Redesigning a nanobody against an HTH domain-containing protein

The target is an HTH domain-containing protein from Bacillales, possibly a single domain of it: MSKNIYNEFQIKELEKNPNVLSASERSISYSPEFKLKAVTDYKNGKAPSQIFIEQGFDLDMIGKKQPQRCLKRWRDFIRKVWRGRFSYGT

The starting binder is a nanobody, numbered sequentially along its chain: QVQLQESGGGLVQAGGSLRLSCAASGRTSSIFLVGWFRQAPGKEREFVATIVVRTGGAYYTDSVKGRFTISRDNAKNTVYLQMNSLKPDDTAVYYCAAALWDRRTRTLVRGSTYWGQGTQVTVSS

Modelled complex:
């Protein structure tokens, strides 16, 4: 499965989104507030792609599979927040 | 430092309603998530509901979905839990909790979960 590679222009555009802490050629670091909202919306039945579109992400830019991959990685985020220390995922 | 004070507990008959309040004081601007937990006698403390303070996004455990509503009043630094259609199984001490986040370091603030003292909810049959 190939990963998106982001050029300098795409990185700058991604970092304008308030849900992005930082971006690099190969990764996007999302805010914990967005992760919590995303997991909550997903558990309430919203599709991963719709969650990201509503928050201003261009799926053609970030990758059409990125939302689903993120939600798979974030499924335990709420539980981890309440235990204290949070480990970051891309 | 954040301090949390719960209120609104009491005795209610099955099918009744209560509204719990969680008033926050201290460094409240660092709070990004508030949650309600409950602990029945002899059981582990369990998650009930949580709200993202900035956005209002809410998440509920399955057993309370459709019956409980979490909400916030930003001007009062207060989070509410409206509990409707109460059942005897909802009997517990209810605690609110706050999780603090530092956006610049991208970490939870060390010791970042603060708990209230709890408020008793008793639902009689």
């Amino acid at each position: 499965m190939s990963k998106n590679i982001y050029n300098e222009f795409q990185i700058k555009e991604l970092e304008k989104n308030p849900n992005v802490l930082s971006a690099s050629e190969r990764s996007i670091s999302y805010s914990p507030e967005f992760k919590l909202k995303a997991v909550t919306d997903y558990k309430n039945g919203k599709a991963p792609s719709q969650i990201f579109i509503e928050q201003g992400f261009d799926l053609d830019m970030i990758g059409k599979k990125q939302p689903q991959r993120c939600l798979k990685r974030w499924r335990d985020f709420i539980r981890k927040v309440w235990r204290g220390r949070f480990s970051y995922g891309t | 430092q954040v301090q949390l004070q719960e209120s609104g507990g009491g005795l209610v008959q099955a099918g009744g309603s209560l509204r719990l309040s969680c008033a926050a004081s201290g460094r409240t601007s660092s709070i990004f998530l508030v949650g309600w937990f409950r602990q029945a006698p002899g059981k582990e403390r369990e998650f009930v509901a949580t709200i993202v303070v900035r956005t209002g996004g809410a998440y509920y455990t399955d057993s309370v979905k459709g019956r409980f509503t979490i909400s916030r009043d930003n001007a009062k630094n207060t989070v509410y839990l409206q509990m409707n259609s109460l059942k005897p199984d909802d009997t517990a001490v209810y605690y609110c909790a706050a999780a603090l986040w530092d956006r610049r370091t991208r970490t939870l603030v060390r010791g970042s979960t603060y708990w209230g003292q709890g408020t008793q909810v008793t639902v009689s049959s």

Every structure and every effect on binding here is computed, not measured.

Does changing the binder's Thr50 to Asn, in CDR2, cost us anything in binding? No, it brings a large predicted gain. The starting design has no reliably modelled position on the target, whereas Asn50 rests against the target's Trp82 and hydrogen-bonds to it. The longer amide side chain may help the binder settle there. This mutant becomes the reference, the best design so far, on which we build.

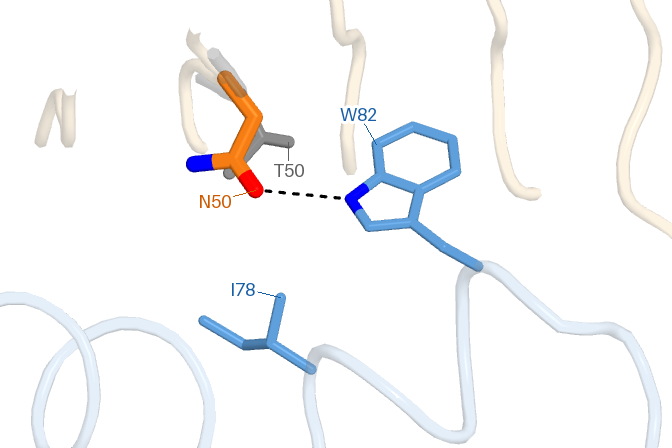
Thr50 to Asn beside target Ile78 and Trp82, with the old side chain gray, the new one orange and target residues blue. The close-ups each come from a single predicted structure, whose polar contacts are dashed; only those that persist from model to model count as bonds in the text.

Is it true that Asn50 to Ser with Tyr59 to Phe, both in CDR2, would leave binding unaffected? No, predicted binding would drop sharply. Ser50 touches target Trp82 without the hydrogen bond, and the binder's Ala58 backbone loses its bond to target Asn44. Phe59 keeps the contact with target Lys43 and adds Ile78. The lost bonds may matter, but neither replacement can be blamed alone.

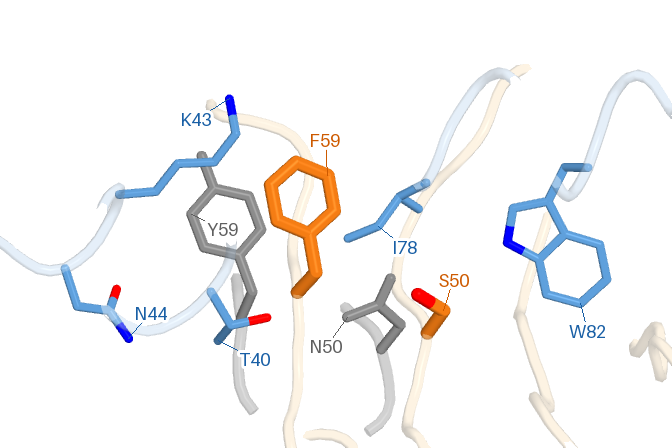
Asn50 to Ser and Tyr59 to Phe, with target Lys43, Asn44, Ile78 and Trp82.

Would you expect Thr55 to Asp, in CDR2, to help this binder engage the target? Yes, it is predicted to help. Threonine simply lies against target Lys37, while aspartate forms a salt bridge with it. Pairing opposite charges probably explains the gain, and Asp55 joins the reference.

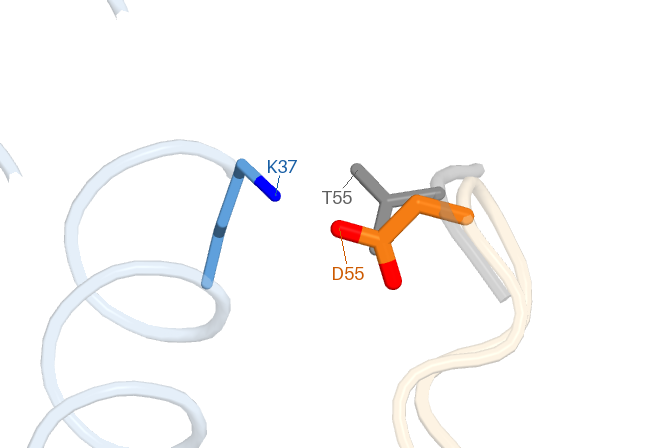
Thr55 to Asp beside target Lys37.

Is Arg106 to Ile, in CDR3, deleterious to binding? Yes, severely so in the prediction. Arg106 hydrogen-bonds to the backbone of target Leu21, which a hydrocarbon side chain cannot do. The mutant cannot be placed reliably on the target, however, so the cause stays uncertain.

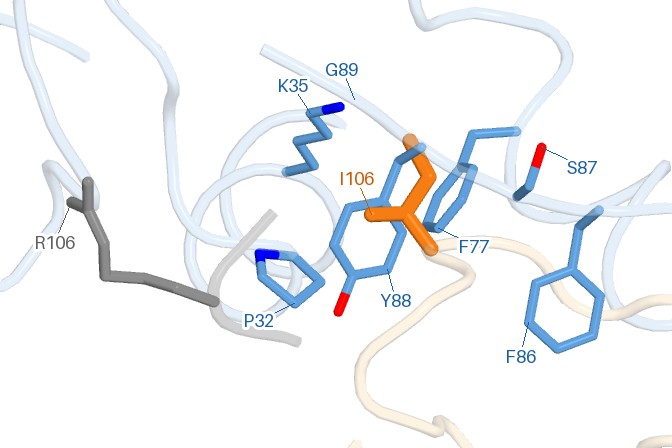
Arg106 to Ile, overlaid on the reference pose near target Pro32, Phe86 and Tyr88.

Does the mutant combining Ala99 to Val with Arg106 to Ile, both in CDR3, bind more tightly than the reference? No, it is predicted to bind far less tightly. In the reference, Ala99 only grazes target Val81 and Trp82, and Arg106 bonds to target Leu21. Valine offers more hydrophobic surface, but again no dependable pose emerges for us to inspect. The reference stands.

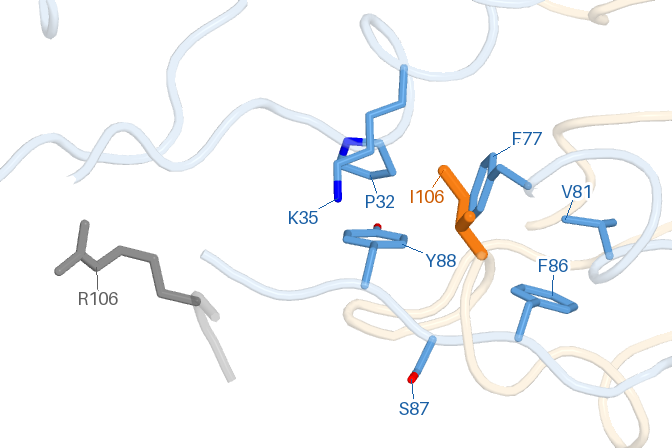
Arg106 to Ile in the double mutant, overlaid on the reference pose near target Pro32, Val81 and Tyr88.

Do Trp101 to Tyr and Thr113 to Pro, both in CDR3, cost us any binding? No, together they gain predicted binding. Trp101 lies against target Pro32, Phe86 and Tyr88, of which the smaller tyrosine keeps only Pro32. Pro113 gives up threonine's hydrogen bond to the target's Val81 backbone, retains Trp82 and adds Arg83. The binder shifts, bringing its Phe32 onto target Pro32 and Phe77 and breaking its Asp55 salt bridge. The new fit may outweigh those losses, though we cannot divide the credit. Both replacements enter the reference.

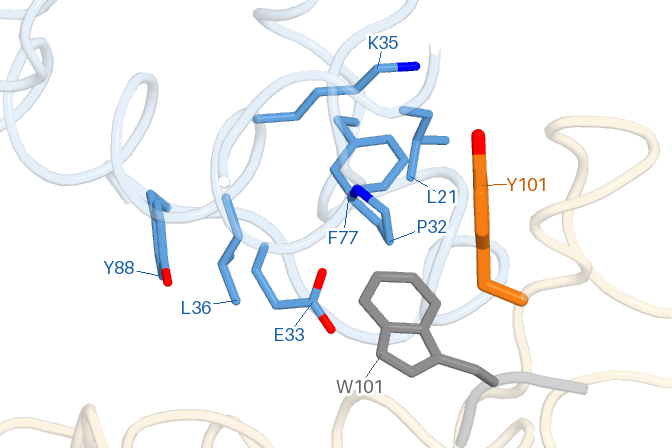
Trp101 to Tyr, with target Pro32, Phe77 and Tyr88.

Is it true that Asn50 to Asp would leave binding unaffected? No, computed binding would drop. Aspartate keeps the hydrogen bond to target Trp82 and even adds a salt bridge to target Arg83. But that arginine loses its contacts with the binder's Ser112 backbone and Pro113, so the new charge pair may displace something more useful.

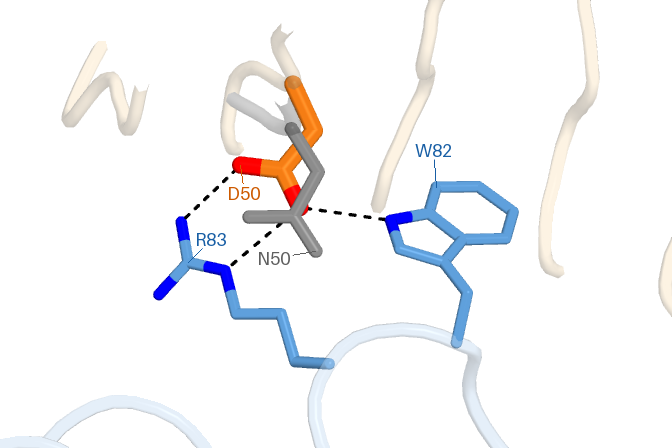
Asn50 to Asp beside target Trp82 and Arg83.

Would you expect Gly35 to Pro, in CDR1, to help engagement? No, it is predicted to hinder it greatly. Proline presses on target Trp82, which glycine hardly reaches, but the binder's Asn50 and Ser112 lose their hydrogen bonds to the target. The rigid ring may crowd the tryptophan or strain the binder's backbone.

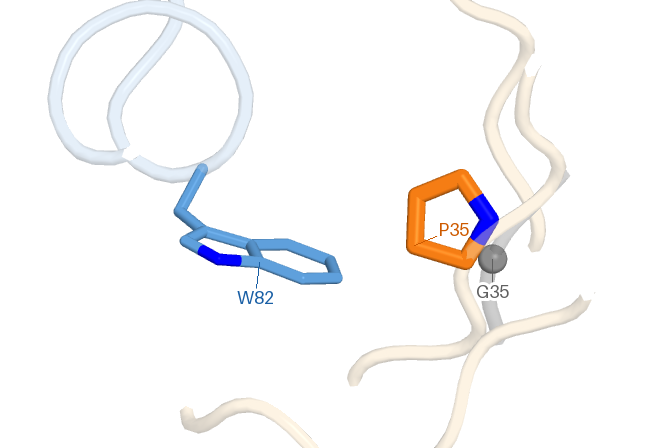
Gly35 to Pro beside target Trp82.

Is Tyr59 to Arg in CDR2, together with Gly111 to Phe in CDR3, deleterious? Yes, the predicted harm is large. Tyr59 lies against the target's aromatic Phe86 and Tyr88, whereas arginine meets Leu36 in a shifted pose. Position 111 merely trades a glancing touch on target Arg83 for one on Phe86. Lost aromatic packing and added bulk could each contribute.

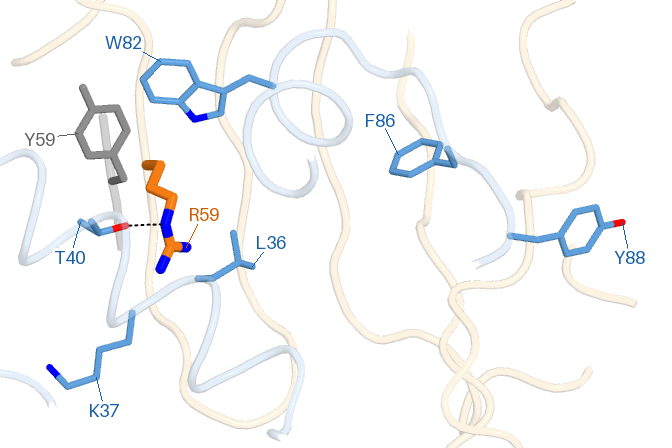
Tyr59 to Arg, with target Leu36, Phe86 and Tyr88.

Does the CDR3 mutant with Ala97 to Met and Arg103 to Lys bind more tightly than the reference? No, far less tightly, as modelled. Lysine keeps arginine's charge and its contact with target Leu21, but loses Pro32 and the salt bridge to Glu33. Methionine touches target Trp82 as alanine does, yet the binder moves and its Asn50 bond breaks. Crowding, the lost charge pair or both may be responsible.

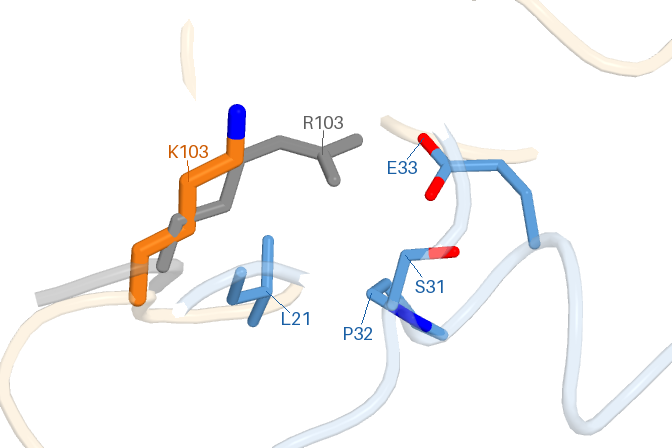
Arg103 to Lys, with target Leu21, Pro32 and Glu33.

Do Ser112 to Thr and Pro113 to Ser, in CDR3, cost us anything? Yes, much predicted binding is lost. The Ser112 backbone bonds to target Arg83, while Thr112 makes no lasting contact. Proline sits against target Trp82 and Arg83, while Ser113 only brushes Val81 and Trp82. The pose changes, suggesting that this stretch helps seat the binder.

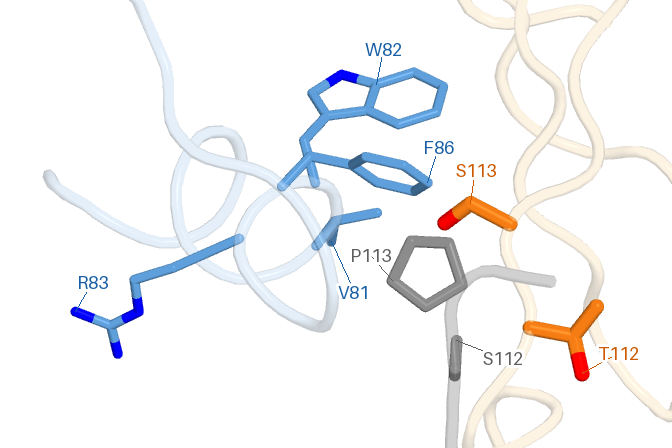
Ser112 to Thr and Pro113 to Ser, with target Val81, Trp82 and Arg83.

Is it true that returning Asn50 to Thr would leave binding unaffected? Yes, predicted binding is essentially unaffected. Threonine loses the hydrogen bond and scarcely reaches target Trp82, while the binder's Tyr59 picks up target Thr40. Asparagine mattered greatly at first, so the replacements adopted since may have made it dispensable. The reference keeps Asn50.

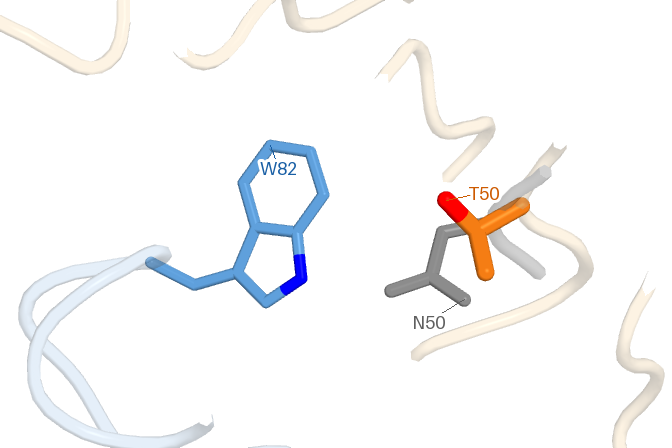
Asn50 to Thr beside target Trp82.

Would you expect Pro113 to Trp to help the binder engage? No, it should hinder engagement badly, by the prediction. Position 113 leaves target Trp82 and Arg83 for Val81 and Gly84, and as the binder shifts, its Leu33 and Phe37 also come off Trp82. The bulky ring seems to disrupt a cluster that compact proline supports.

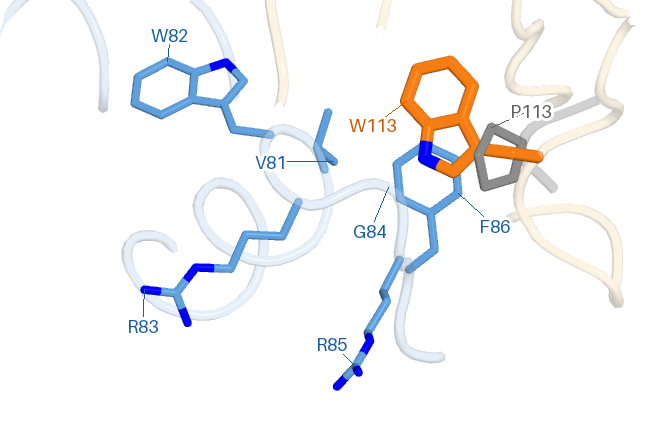
Pro113 to Trp, with target Val81, Trp82, Arg83 and Gly84.

Is Asn50 to Thr combined with Arg103 to Pro deleterious? Yes, it is predicted to be. Thr50 again loses the bond to target Trp82, but that was neutral alone, which points to position 103. Proline retains target Leu21 but loses Pro32 and the Glu33 salt bridge, just as lysine did. Arginine's reach and broad charged tip probably suit this site.

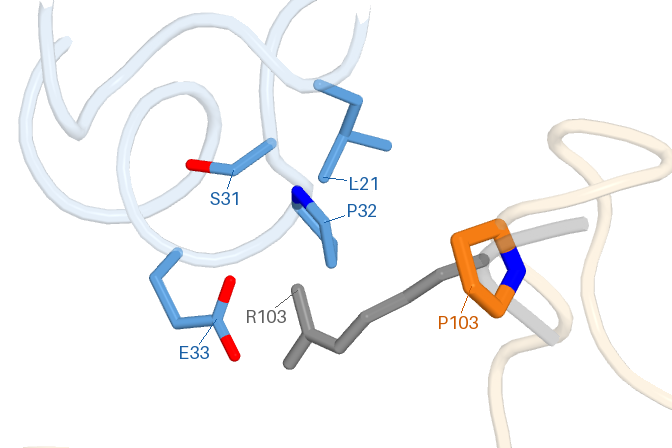
Arg103 to Pro, with target Leu21, Pro32 and Glu33.

Does the Leu33 to Val mutant, in CDR1, bind more tightly than the reference? No, it is expected to bind about as tightly. Both side chains contact target Leu36 and Trp82, so the smaller one appears sufficient. The binder's Asn50 bond disappears while its Arg54 gains one to the target's Pro18 backbone, perhaps compensating. Leu33 stays.

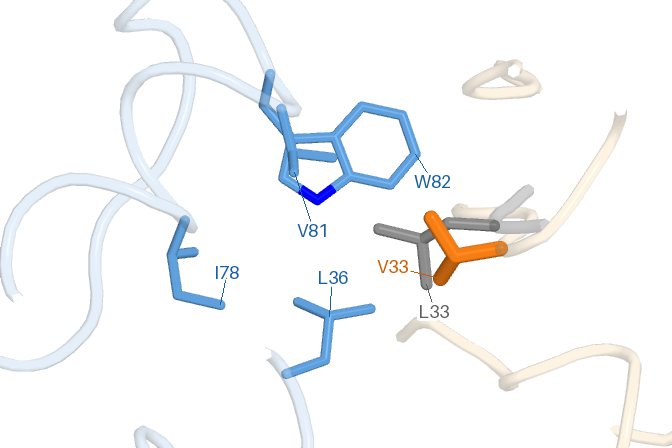
Leu33 to Val, with target Leu36 and Trp82.

Do Asn50 to Thr and Val52 to Thr, in CDR2, cost us anything? There is no real cost; predicted binding holds. Thr50 only skims target Trp82, and the more polar Thr52 keeps target Glu33 but loses Leu36. The binder's Arg54 loses its salt bridge to Glu33, while its Tyr59 gains target Leu36 and Thr40, possibly offsetting the losses. Neither replacement is kept.

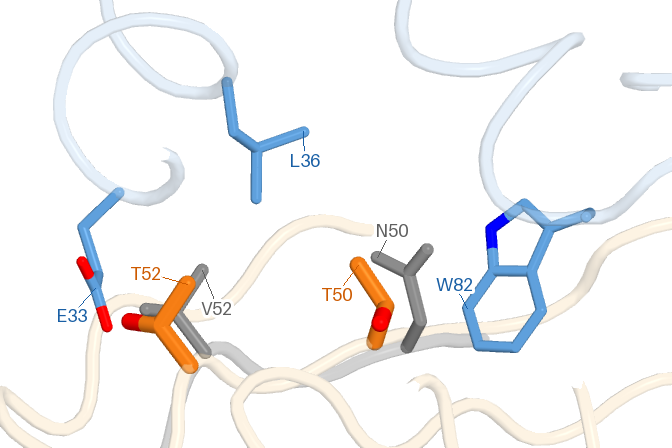
Asn50 to Thr and Val52 to Thr, with target Glu33, Leu36 and Trp82.

Is it true that Ala99 to Val with Arg106 to Ile would leave the present reference's binding unaffected? No, predicted binding would rise. Valine adds target Val81 to alanine's contact with Trp82. Arg106, now hydrogen-bonded to target Ser29, gives way to an isoleucine nestled against target Leu21, Pro32 and Tyr88. The pose shifts and the binder's Asp55 salt bridge returns. This same pair did very poorly before Tyr101 and Pro113 arrived. Trp101 then occupied target Pro32 and Tyr88, so shrinking it may have freed that hydrophobic patch. Both replacements join the reference and share the credit.

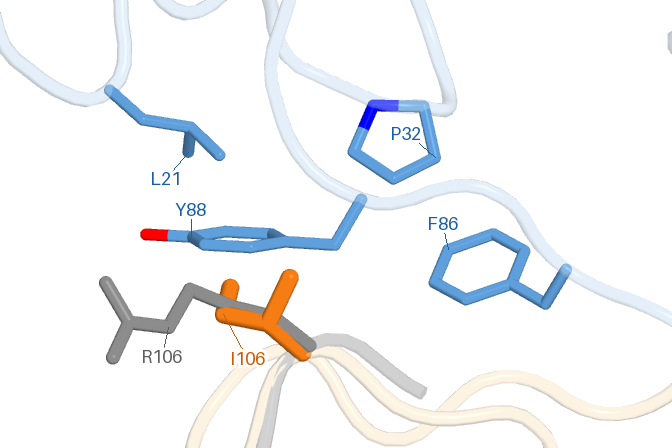
Arg106 to Ile near target Leu21, Pro32 and Tyr88, with the previous binder overlaid on the mutant's pose.

Would you expect Ala97 to Val, in CDR3, to help engagement? No, it is predicted to hinder it severely. Valine still touches target Trp82, but the binder shifts, losing the Asn50 hydrogen bond, the Asp55 salt bridge and Val52's contact with target Leu36. As the methionine mutant also suggested, there may be little room beyond alanine here.

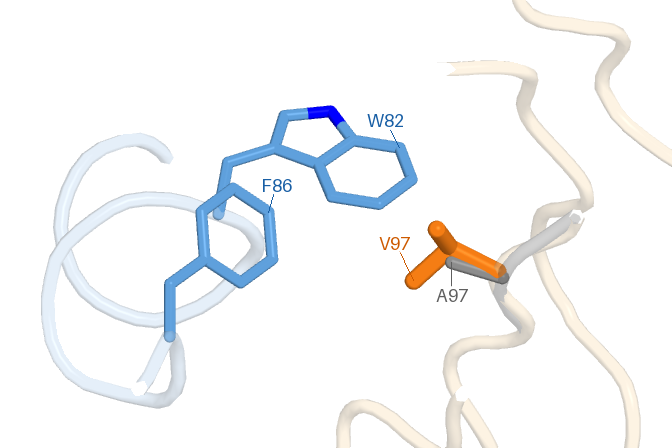
Ala97 to Val near target Trp82 and Phe86, with the reference overlaid on the mutant's pose.

The best design overall carries Thr50 to Asn, Thr55 to Asp, Ala99 to Val, Trp101 to Tyr, Arg106 to Ile and Thr113 to Pro. Its interface is confidently modelled, and it is predicted to bind far better than the start: QVQLQESGGGLVQAGGSLRLSCAASGRTSSIFLVGWFRQAPGKEREFVANIVVRDGGAYYTDSVKGRFTISRDNAKNTVYLQMNSLKPDDTAVYYCAAVLYDRRTITLVRGSPYWGQGTQVTVSS

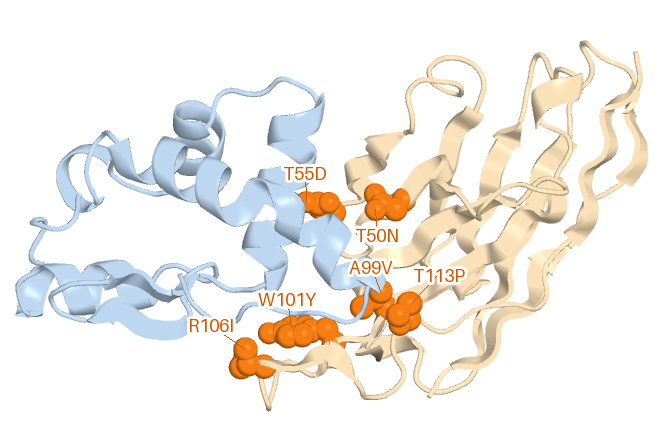
The final complex, with the target pale blue, the binder pale orange and side chains that differ from the start as orange spheres.

The predictions favor a binder that surrounds the target's Trp82 with closely fitted, mostly nonpolar side chains: leucine or valine at 33, framework Phe37, a small Ala97, Val99 and Pro113. The binder's Asn50 adds a hydrogen bond, although threonine can serve in an improved design. Nearby, they favor hydrophobic cover for target Leu21, Pro32, Phe86 and Tyr88, shared among the binder's Phe32, Tyr101, Ile106 and Leu108. They also favor matched charges, with binder Asp55 facing target Lys37 and binder Arg103 facing target Glu33.

They disfavor proline at binder positions 35 and 103, aspartate at 50, extra bulk at 97 and tryptophan at 113. Context matters too, since Val99 and Ile106 are favored as a pair only once Tyr101 and Pro113 are in place.